Client: My target is a methyltransferase from Bacillales, with this sequence: MARKISLYVDVPAVGQTLNFLVPGSMKVGNIIDLIVKIIHEEFHGIQAKKRGLMLVDTKNKVILNKNFNCLELDIHDGSNLMLM

The starting antibody Fv is: VH: DVQLQESGPGLVKPSQSLSLTCSVTGYSNSSDTYYSWIRQFPGNKLEWMGYINGGGSTNFNPSLKSRFSITRDTSKNQFFLKLNSVTTEDTATYYCTRFIIFLPSSLFWGQGTSVTVSS VL: DIQLTQTTSSLSASLGDRVTISCRASQDIYRYLNWYQQKPDGTVKLLIYYASNLKSGVPSRFTASGSGRDYSLAISNLEQEDIATYFCQQFDKYPYTFGGGTKLEIK

Structure prediction before any mutation:
Amino acid sequence: MARKISLYVDVPAVGQTLNFLVPGSMKVGNIIDLIVKIIHEEFHGIQAKKRGLMLVDTKNKVILNKNFNCLELDIHDGSNLMLM
Amino acid sequence: DVQLQESGPGLVKPSQSLSLTCSVTGYSNSSDTYYSWIRQFPGNKLEWMGYINGGGSTNFNPSLKSRFSITRDTSKNQFFLKLNSVTTEDTATYYCTRFIIFLPSSLFWGQGTSVTVSS
Amino acid sequence: DIQLTQTTSSLSASLGDRVTISCRASQDIYRYLNWYQQKPDGTVKLLIYYASNLKSGVPSRFTASGSGRDYSLAISNLEQEDIATYFCQQFDKYPYTFGGGTKLEIK
């Protein structure tokens, strides 16, 4: 089983911070799509299909490049992100 | 919340097959969603039996895979276990679970169904 | 297979106490560990996921920590509703495996 990275993602649309375990090789764009799908299916009545969503590293105030994965962006276990 | 409910016979004779159904609210065909069977023996020992995911891929505990299978009916939001050639050692409470592999907080258990294997 | 050992099979404590339940893995499981509560009626719910994260709706008097092979669940300000058996479970490698459980009784 490939090692996963724990991300704490603040999702304002849900009003919660959720812990996701994703492969470190998953591109940020795919992580965003995954989170949107999960929000739609698990949080009934929440709209999560907005275009232009970004993952932001809230400590460093950096928008994560959708074409890179967490390993390439030096995103580690326990990183705090926001989906906005 | 996701709700899971097991159903099936509570008594099965040795050498016969055990069949159980799990009905799931919020059933998903996503390969990220995993549907599992877990059993608890008398004396409280828990054993993970295996999964089927929304894409149809399976993985079974090696101790059971020759006797054990999981199937699903996506039209009814159900998945099933079948355990062949049961003995009294298969007497247990059987639970189904569901979770999204990337969201560990999504894990829910069914209520459990008691199965006795006895002649 | 990865073995999980809960060395304390039964624990008795008083209302208001703090207790700690241990779980040791046979190898590093990289925090891929859940804690479950099984009530006397057989119902099971997730308490803690990925070693230390509290499931929504679980009282904050439940806490957990650990890394490598060693993990623990702590329950503070014990209440009557905490009478249950507590299991750890690893999800690092298949087959997934469980600890033997720790039964908590309140006197």

How does it sit on the target?

Consultant: Structures and binding changes alike come from computational predictions, not measurements. Numbering is sequential along each chain; H: and L: mark the antibody's heavy and light chains, and target residues have no prefix.

CDR-H3 lies across a hydrophobic patch. H:F102 forms a backbone hydrogen bond with L21 and rests against K4, P23, M26 and L34, while H:L103 meets F20 and H:P104 meets L21. On the target's helical side, H:D32 and H:R98 form salt bridges with K37 and E42, respectively. The light chain covers the strands and nearby loops, mostly with tyrosines.

Client: What does H:I100Y + L:Y50I do?

Consultant: Predicted affinity falls. In CDR-H3, H:Y100 keeps the isoleucine's contacts with I38 and E42 and adds a hydrogen bond to E41. In CDR-L2, L:I50 still touches L21 but gives up the tyrosine's contact with S6 and hydrogen bond to D77. Those losses may outweigh the gain, though either substitution could be responsible.

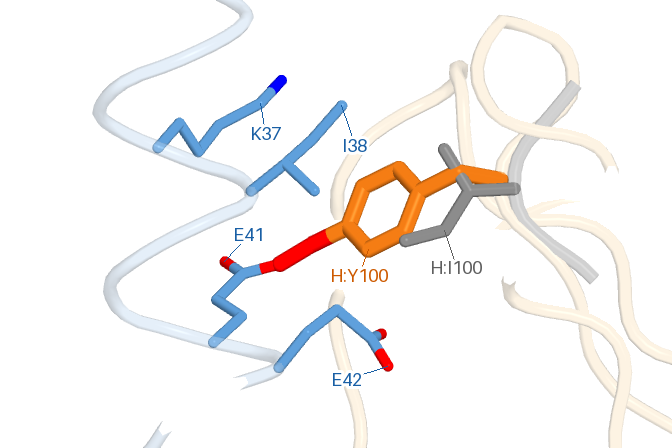
H:I100Y beside K37, I38, E41 and E42, with the old side chain gray, the new one orange and target residues blue. These views use one predicted model apiece and draw its polar contacts as dashes; the discussion ignores those that don't recur across predictions.

Client: And H:R98G?

Consultant: It is expected to reduce affinity sharply. Glycine removes the CDR-H3 side chain that pairs with E42, and the antibody can no longer be placed reliably on the target. As this is the only substitution, I infer that the arginine helps anchor the complex.

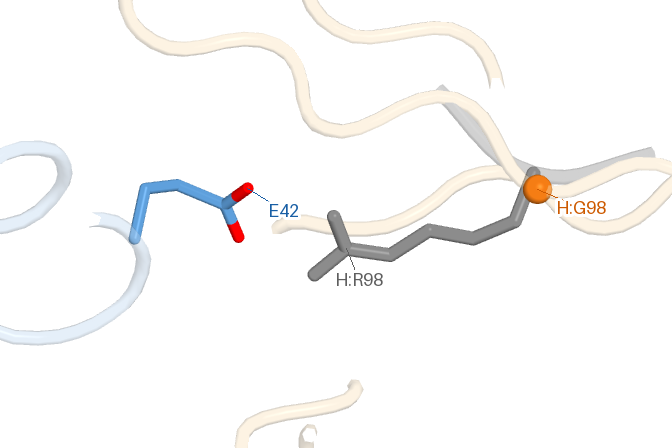
H:R98G near E42, laid onto the earlier design's pose.

Client: How about H:L103F + L:N53I?

Consultant: Predicted affinity rises, making this the incumbent, the best design so far and the base for further substitutions. Where leucine touches only F20, H:F103 spans L18, F20 and I38, so the larger ring plausibly fills the hydrophobic space between strand and helix better. In CDR-L2, L:I53 trades a hydrogen bond to Y8 for packing against N19. This design alone cannot divide the credit.

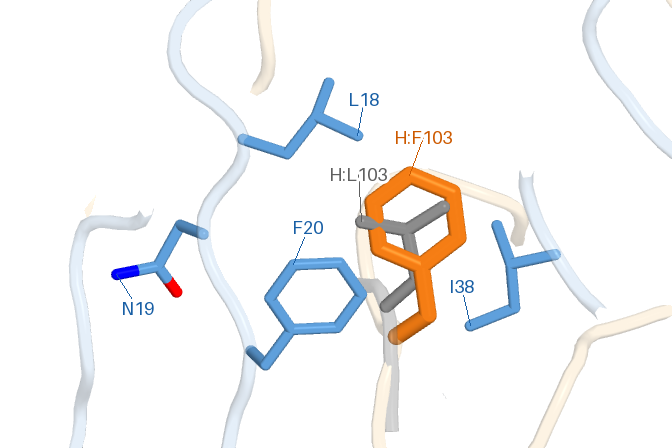
H:L103F with L18, N19, F20 and I38.

Client: What happens with H:S57G + H:F103L?

Consultant: The pair lowers predicted affinity. Back as leucine, H:L103 keeps F20 but loses L18 and I38. Heavy position 57, in CDR-H2, makes no lasting target contact with either side chain. That supports the value of the phenylalanine, although glycine might also loosen its own loop.

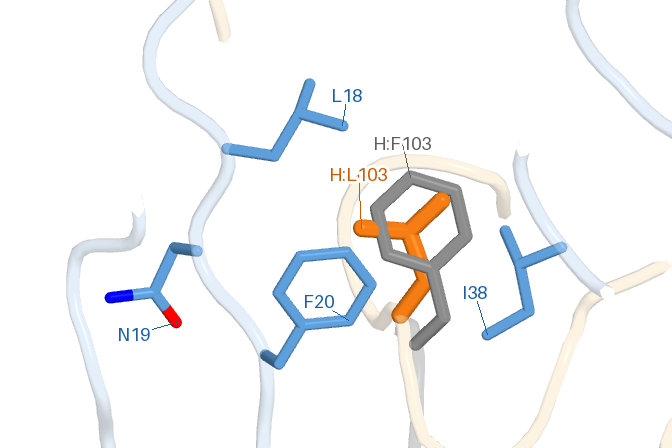
H:F103L with L18, N19, F20 and I38.

Client: And H:P104A + L:D92G?

Consultant: Predicted affinity falls steeply, and no dependable binding geometry emerges. In the incumbent, H:P104 rests on L21, while L:D92 in CDR-L3 has no stable target partner. Proline restricts the backbone and glycine frees it, so both substitutions could unsettle the loops, but their effects are not separated.

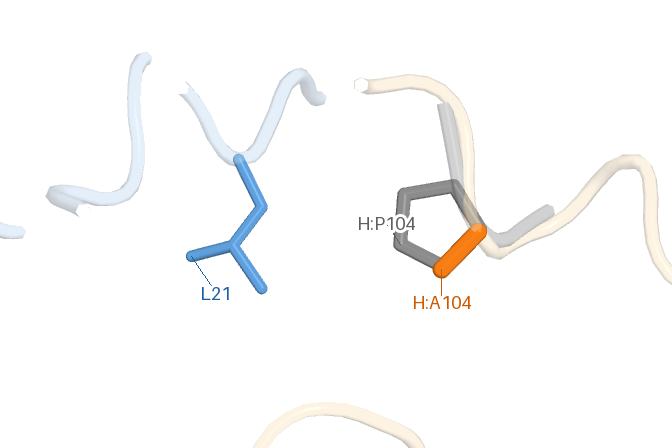
H:P104A near L21, laid onto the earlier design's pose.

Client: What about L:Y30Q + L:Y50L?

Consultant: This is expected to reduce affinity. In CDR-L1, glutamine loses the tyrosine's packing against R3. L:L50 keeps only L21, dropping S6 and the hydrogen bonds to D77 and the K4 backbone. L:Y32 also loses its bond to that backbone. This partly polar surface seems to suit rings that can both pack and hydrogen-bond.

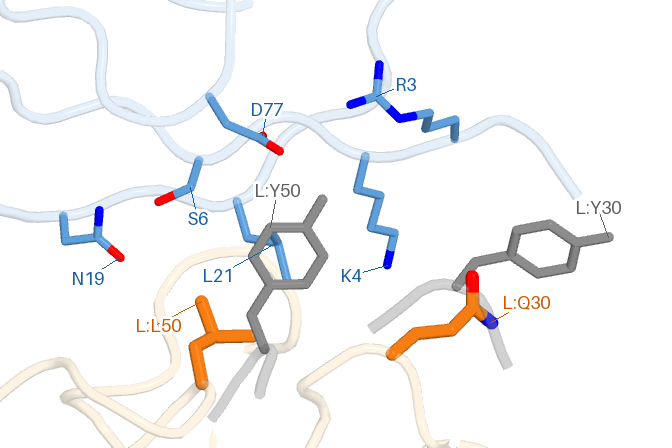
L:Y50L and L:Y30Q with R3, K4, S6, N19, L21 and D77.

Client: How does H:D32Y fare?

Consultant: Predicted affinity is essentially unchanged, and the incumbent stays. This CDR-H1 position exchanges its salt bridge with K37 for packing against K37 and L34. The added nonpolar contact apparently makes up for the lost charge pair.

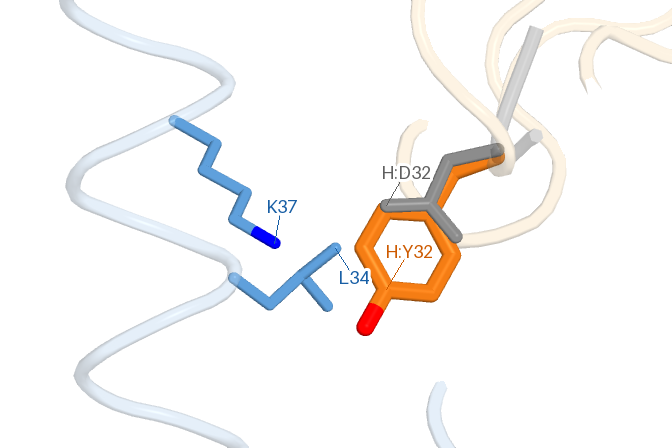
H:D32Y beside L34 and K37.

Client: And L:F91M + L:K93R?

Consultant: Together they are expected to enhance affinity, and both carry forward. In CDR-L3, methionine gives up the phenylalanine's contact with L21, while neither lysine nor arginine at light position 93 engages the target consistently. The contacts do not explain the gain.

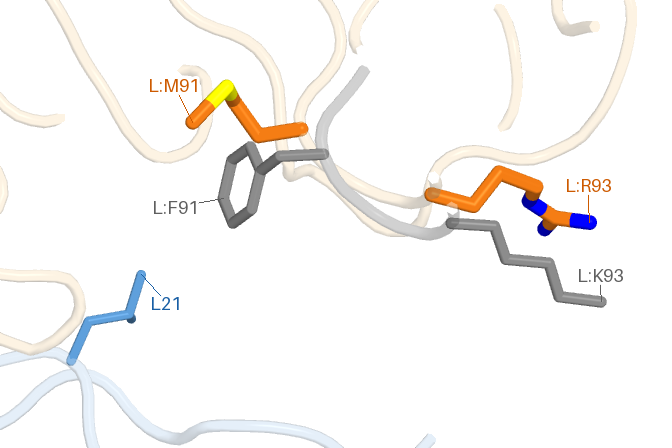
L:F91M and L:K93R, shown with L21.

Client: What comes of L:Y32S + L:I53N?

Consultant: Predicted affinity drops. In CDR-L1, L:Y32 lies against M1 and R3 and hydrogen-bonds to the K4 backbone, and the short serine does none of this. The restored L:N53 replaces packing on N19 with hydrogen bonds to Y8 and N19. Losing the tyrosine looks the likelier cause, but the asparagine may contribute.

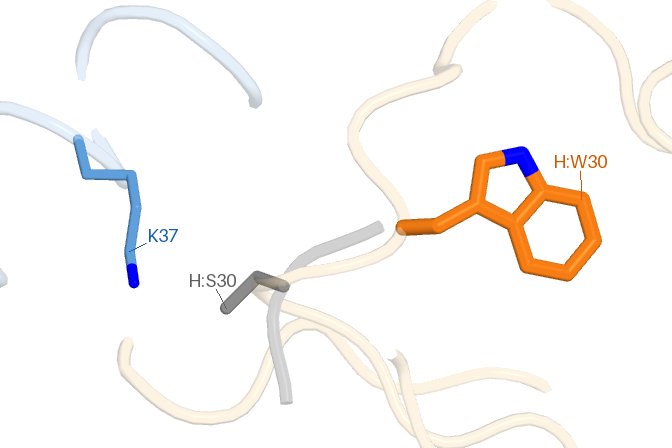
For comparison, H:S30W near K37, laid onto the earlier design's pose.

Client: And H:I100Y + L:Y49L?

Consultant: Before that pair, H:S30W + H:R98T needs its answer, since it comes just ahead of L:Y32S + L:I53N, on the same incumbent. Its predicted affinity falls sharply. It removes both the CDR-H1 serine's hydrogen bond to K37 and the arginine's salt bridge with E42, leaving the placement uncertain. Given H:R98G, losing the arginine could suffice, so the tryptophan's own effect is unknown. Neither design is kept.

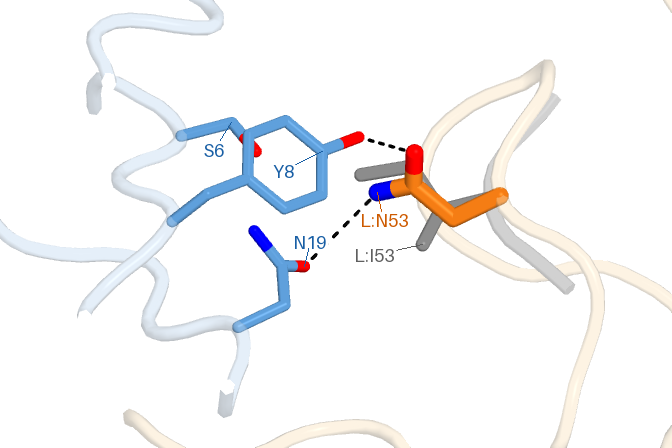
L:I53N with S6, Y8 and N19.

Client: Then what of H:I100Y + L:Y49L?

Consultant: Predicted affinity falls a long way. H:Y100 again touches I38 and hydrogen-bonds to E41, but here loses E42. The framework residue L:Y49 both packs against N19 and hydrogen-bonds to it, whereas leucine only grazes it. Either substitution may be costly, and the new bond to E41 rescues neither design that has H:Y100.

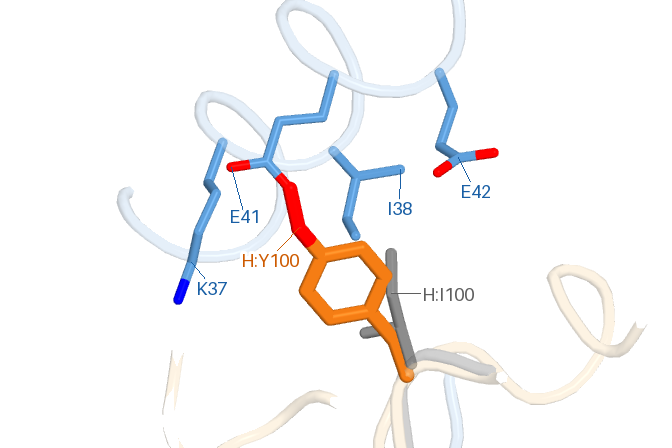
H:I100Y with K37, I38, E41 and E42.

Client: What does H:R98L + L:Y50F give?

Consultant: A large fall in predicted affinity, with no trustworthy model of the complex. Leucine cannot pair with the charge of E42, and phenylalanine lacks the hydroxyl that L:Y50 offers D77. The result resembles the earlier arginine losses, so it says little about the hydroxyl alone.

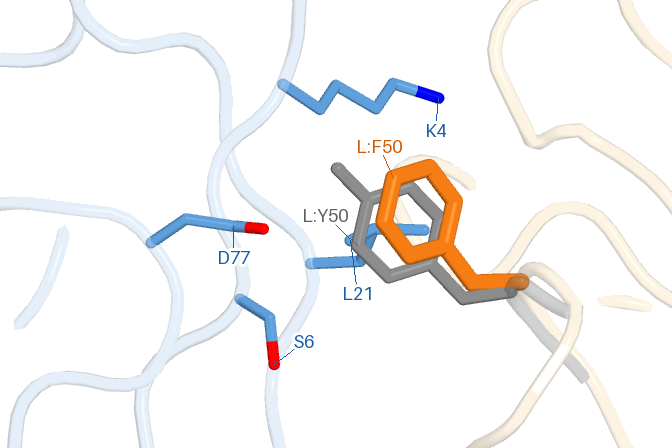
L:Y50F with K4, S6, L21 and D77, laid onto the earlier design's pose.

Client: How about H:F102H + L:Y50H?

Consultant: Predicted affinity holds about level, so the incumbent remains. H:H102 keeps L34 and the backbone bond with L21, and gains another hydrogen bond to that backbone, while losing packing on K4, L21, P23 and M26. L:H50 touches L21 but no longer S6 or D77. The new bond may offset these losses, and the bond to D77 is evidently dispensable in this combination.

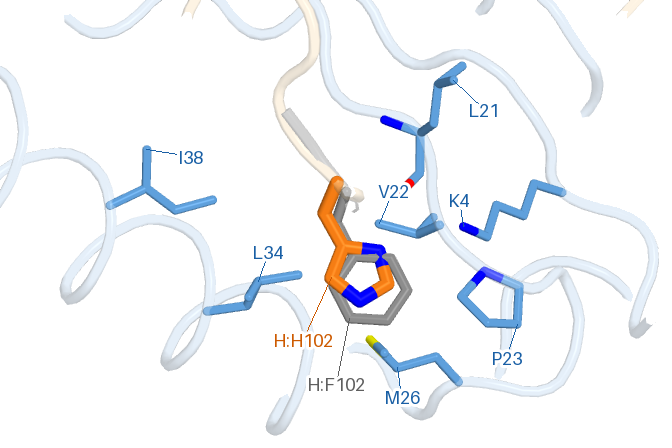
H:F102H among K4, L21, V22, P23, M26, L34 and I38.

Client: And H:I100N?

Consultant: Predicted affinity rises, and this design becomes the incumbent. Asparagine keeps the contact with I38 and loses the one with E42, so no added contact accounts for the gain. A compact polar side chain may simply sit more comfortably than isoleucine beside the acidic E41 and E42.

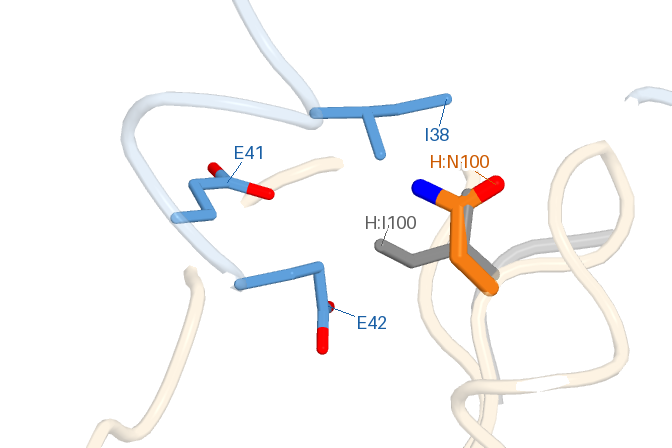
H:I100N beside I38, E41 and E42.

Client: What happens with H:R98Y?

Consultant: It is expected to reduce affinity. Tyrosine still reaches E42, but with a neutral hydrogen bond in place of the salt bridge. That remaining link may be why the fall is milder than in the designs with glycine, threonine or leucine here.

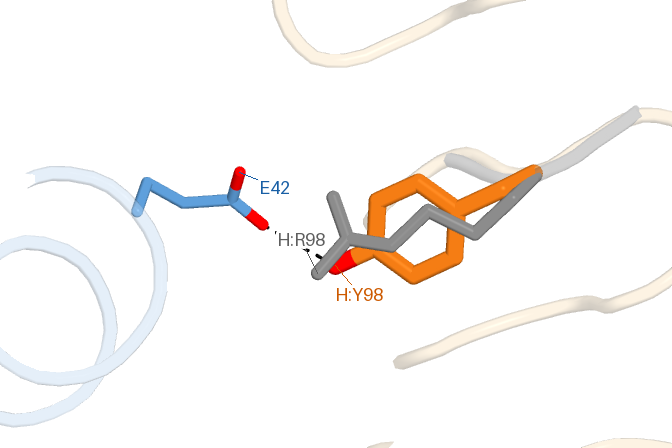
H:R98Y beside E42.

Client: And H:I101F?

Consultant: Predicted affinity declines. Either side chain at this CDR-H3 position only brushes K4 and L21. Elsewhere, H:N100 loses I38, and L:R93 comes close to the similarly positive R3. The bulkier ring may therefore act indirectly, by shifting how the loops sit.

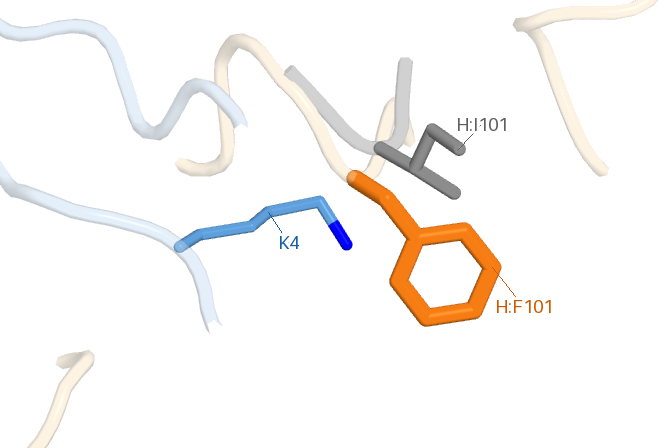
H:I101F near K4.

Client: What about L:Y49R?

Consultant: Predicted affinity falls sharply. Arginine keeps a hydrogen bond to N19 but loses the tyrosine's packing against it. Together with the leucine design, this suggests that the flat ring matters, though the added charge may carry its own cost.

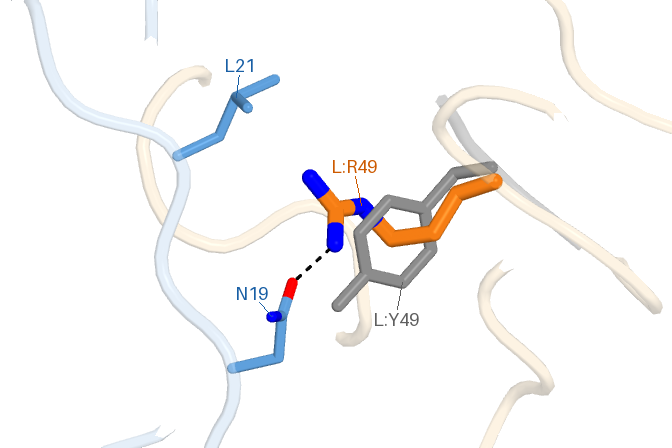
L:Y49R with N19 and L21.

Client: Which design is best overall?

Consultant: The one carrying H:I100N + H:L103F + L:N53I + L:F91M + L:K93R. Its predicted affinity is far above the start's, and its interface is modelled with confidence.

Its sequence is: VH: DVQLQESGPGLVKPSQSLSLTCSVTGYSNSSDTYYSWIRQFPGNKLEWMGYINGGGSTNFNPSLKSRFSITRDTSKNQFFLKLNSVTTEDTATYYCTRFNIFFPSSLFWGQGTSVTVSS VL: DIQLTQTTSSLSASLGDRVTISCRASQDIYRYLNWYQQKPDGTVKLLIYYASILKSGVPSRFTASGSGRDYSLAISNLEQEDIATYFCQQMDRYPYTFGGGTKLEIK

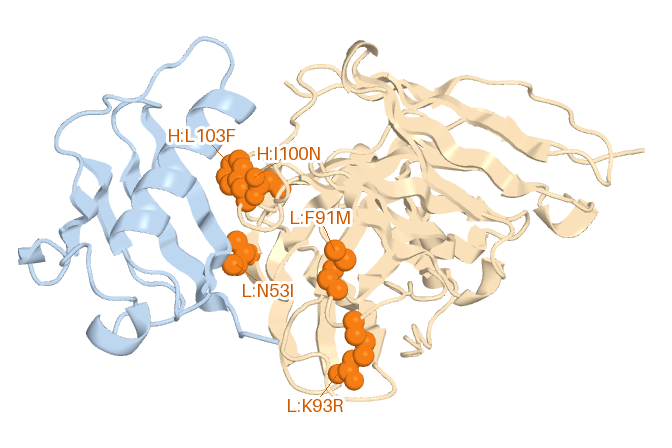
The final complex, with the target pale blue, the binder pale orange and side chains that differ from the start as orange spheres.

Client: So what does this target want from a binder?

Consultant: The predictions favor a hydrophobic CDR-H3 center with polar partners around it. H:F103 covers the patch around L18, F20 and I38, H:P104 rests on L21, and heavy position 102 bonds to the L21 backbone. On the helical side, they favor the positive H:R98 against E42 and a compact, polar H:N100, while K37 accepts aspartate or tyrosine at heavy position 32. On the light chain, they favor tyrosine at position 49 against N19, and probably at 30, 32 and 50 along R3, K4 and S6, although histidines at light 50 and heavy 102 are tolerated together.

They argue most strongly against removing H:R98 or replacing L:Y49, and also against phenylalanine at heavy 101. With less certainty, because those substitutions come in pairs, they disfavor tyrosine at heavy 100, aliphatic side chains at light 50, and loosening the loops at H:P104 and L:D92.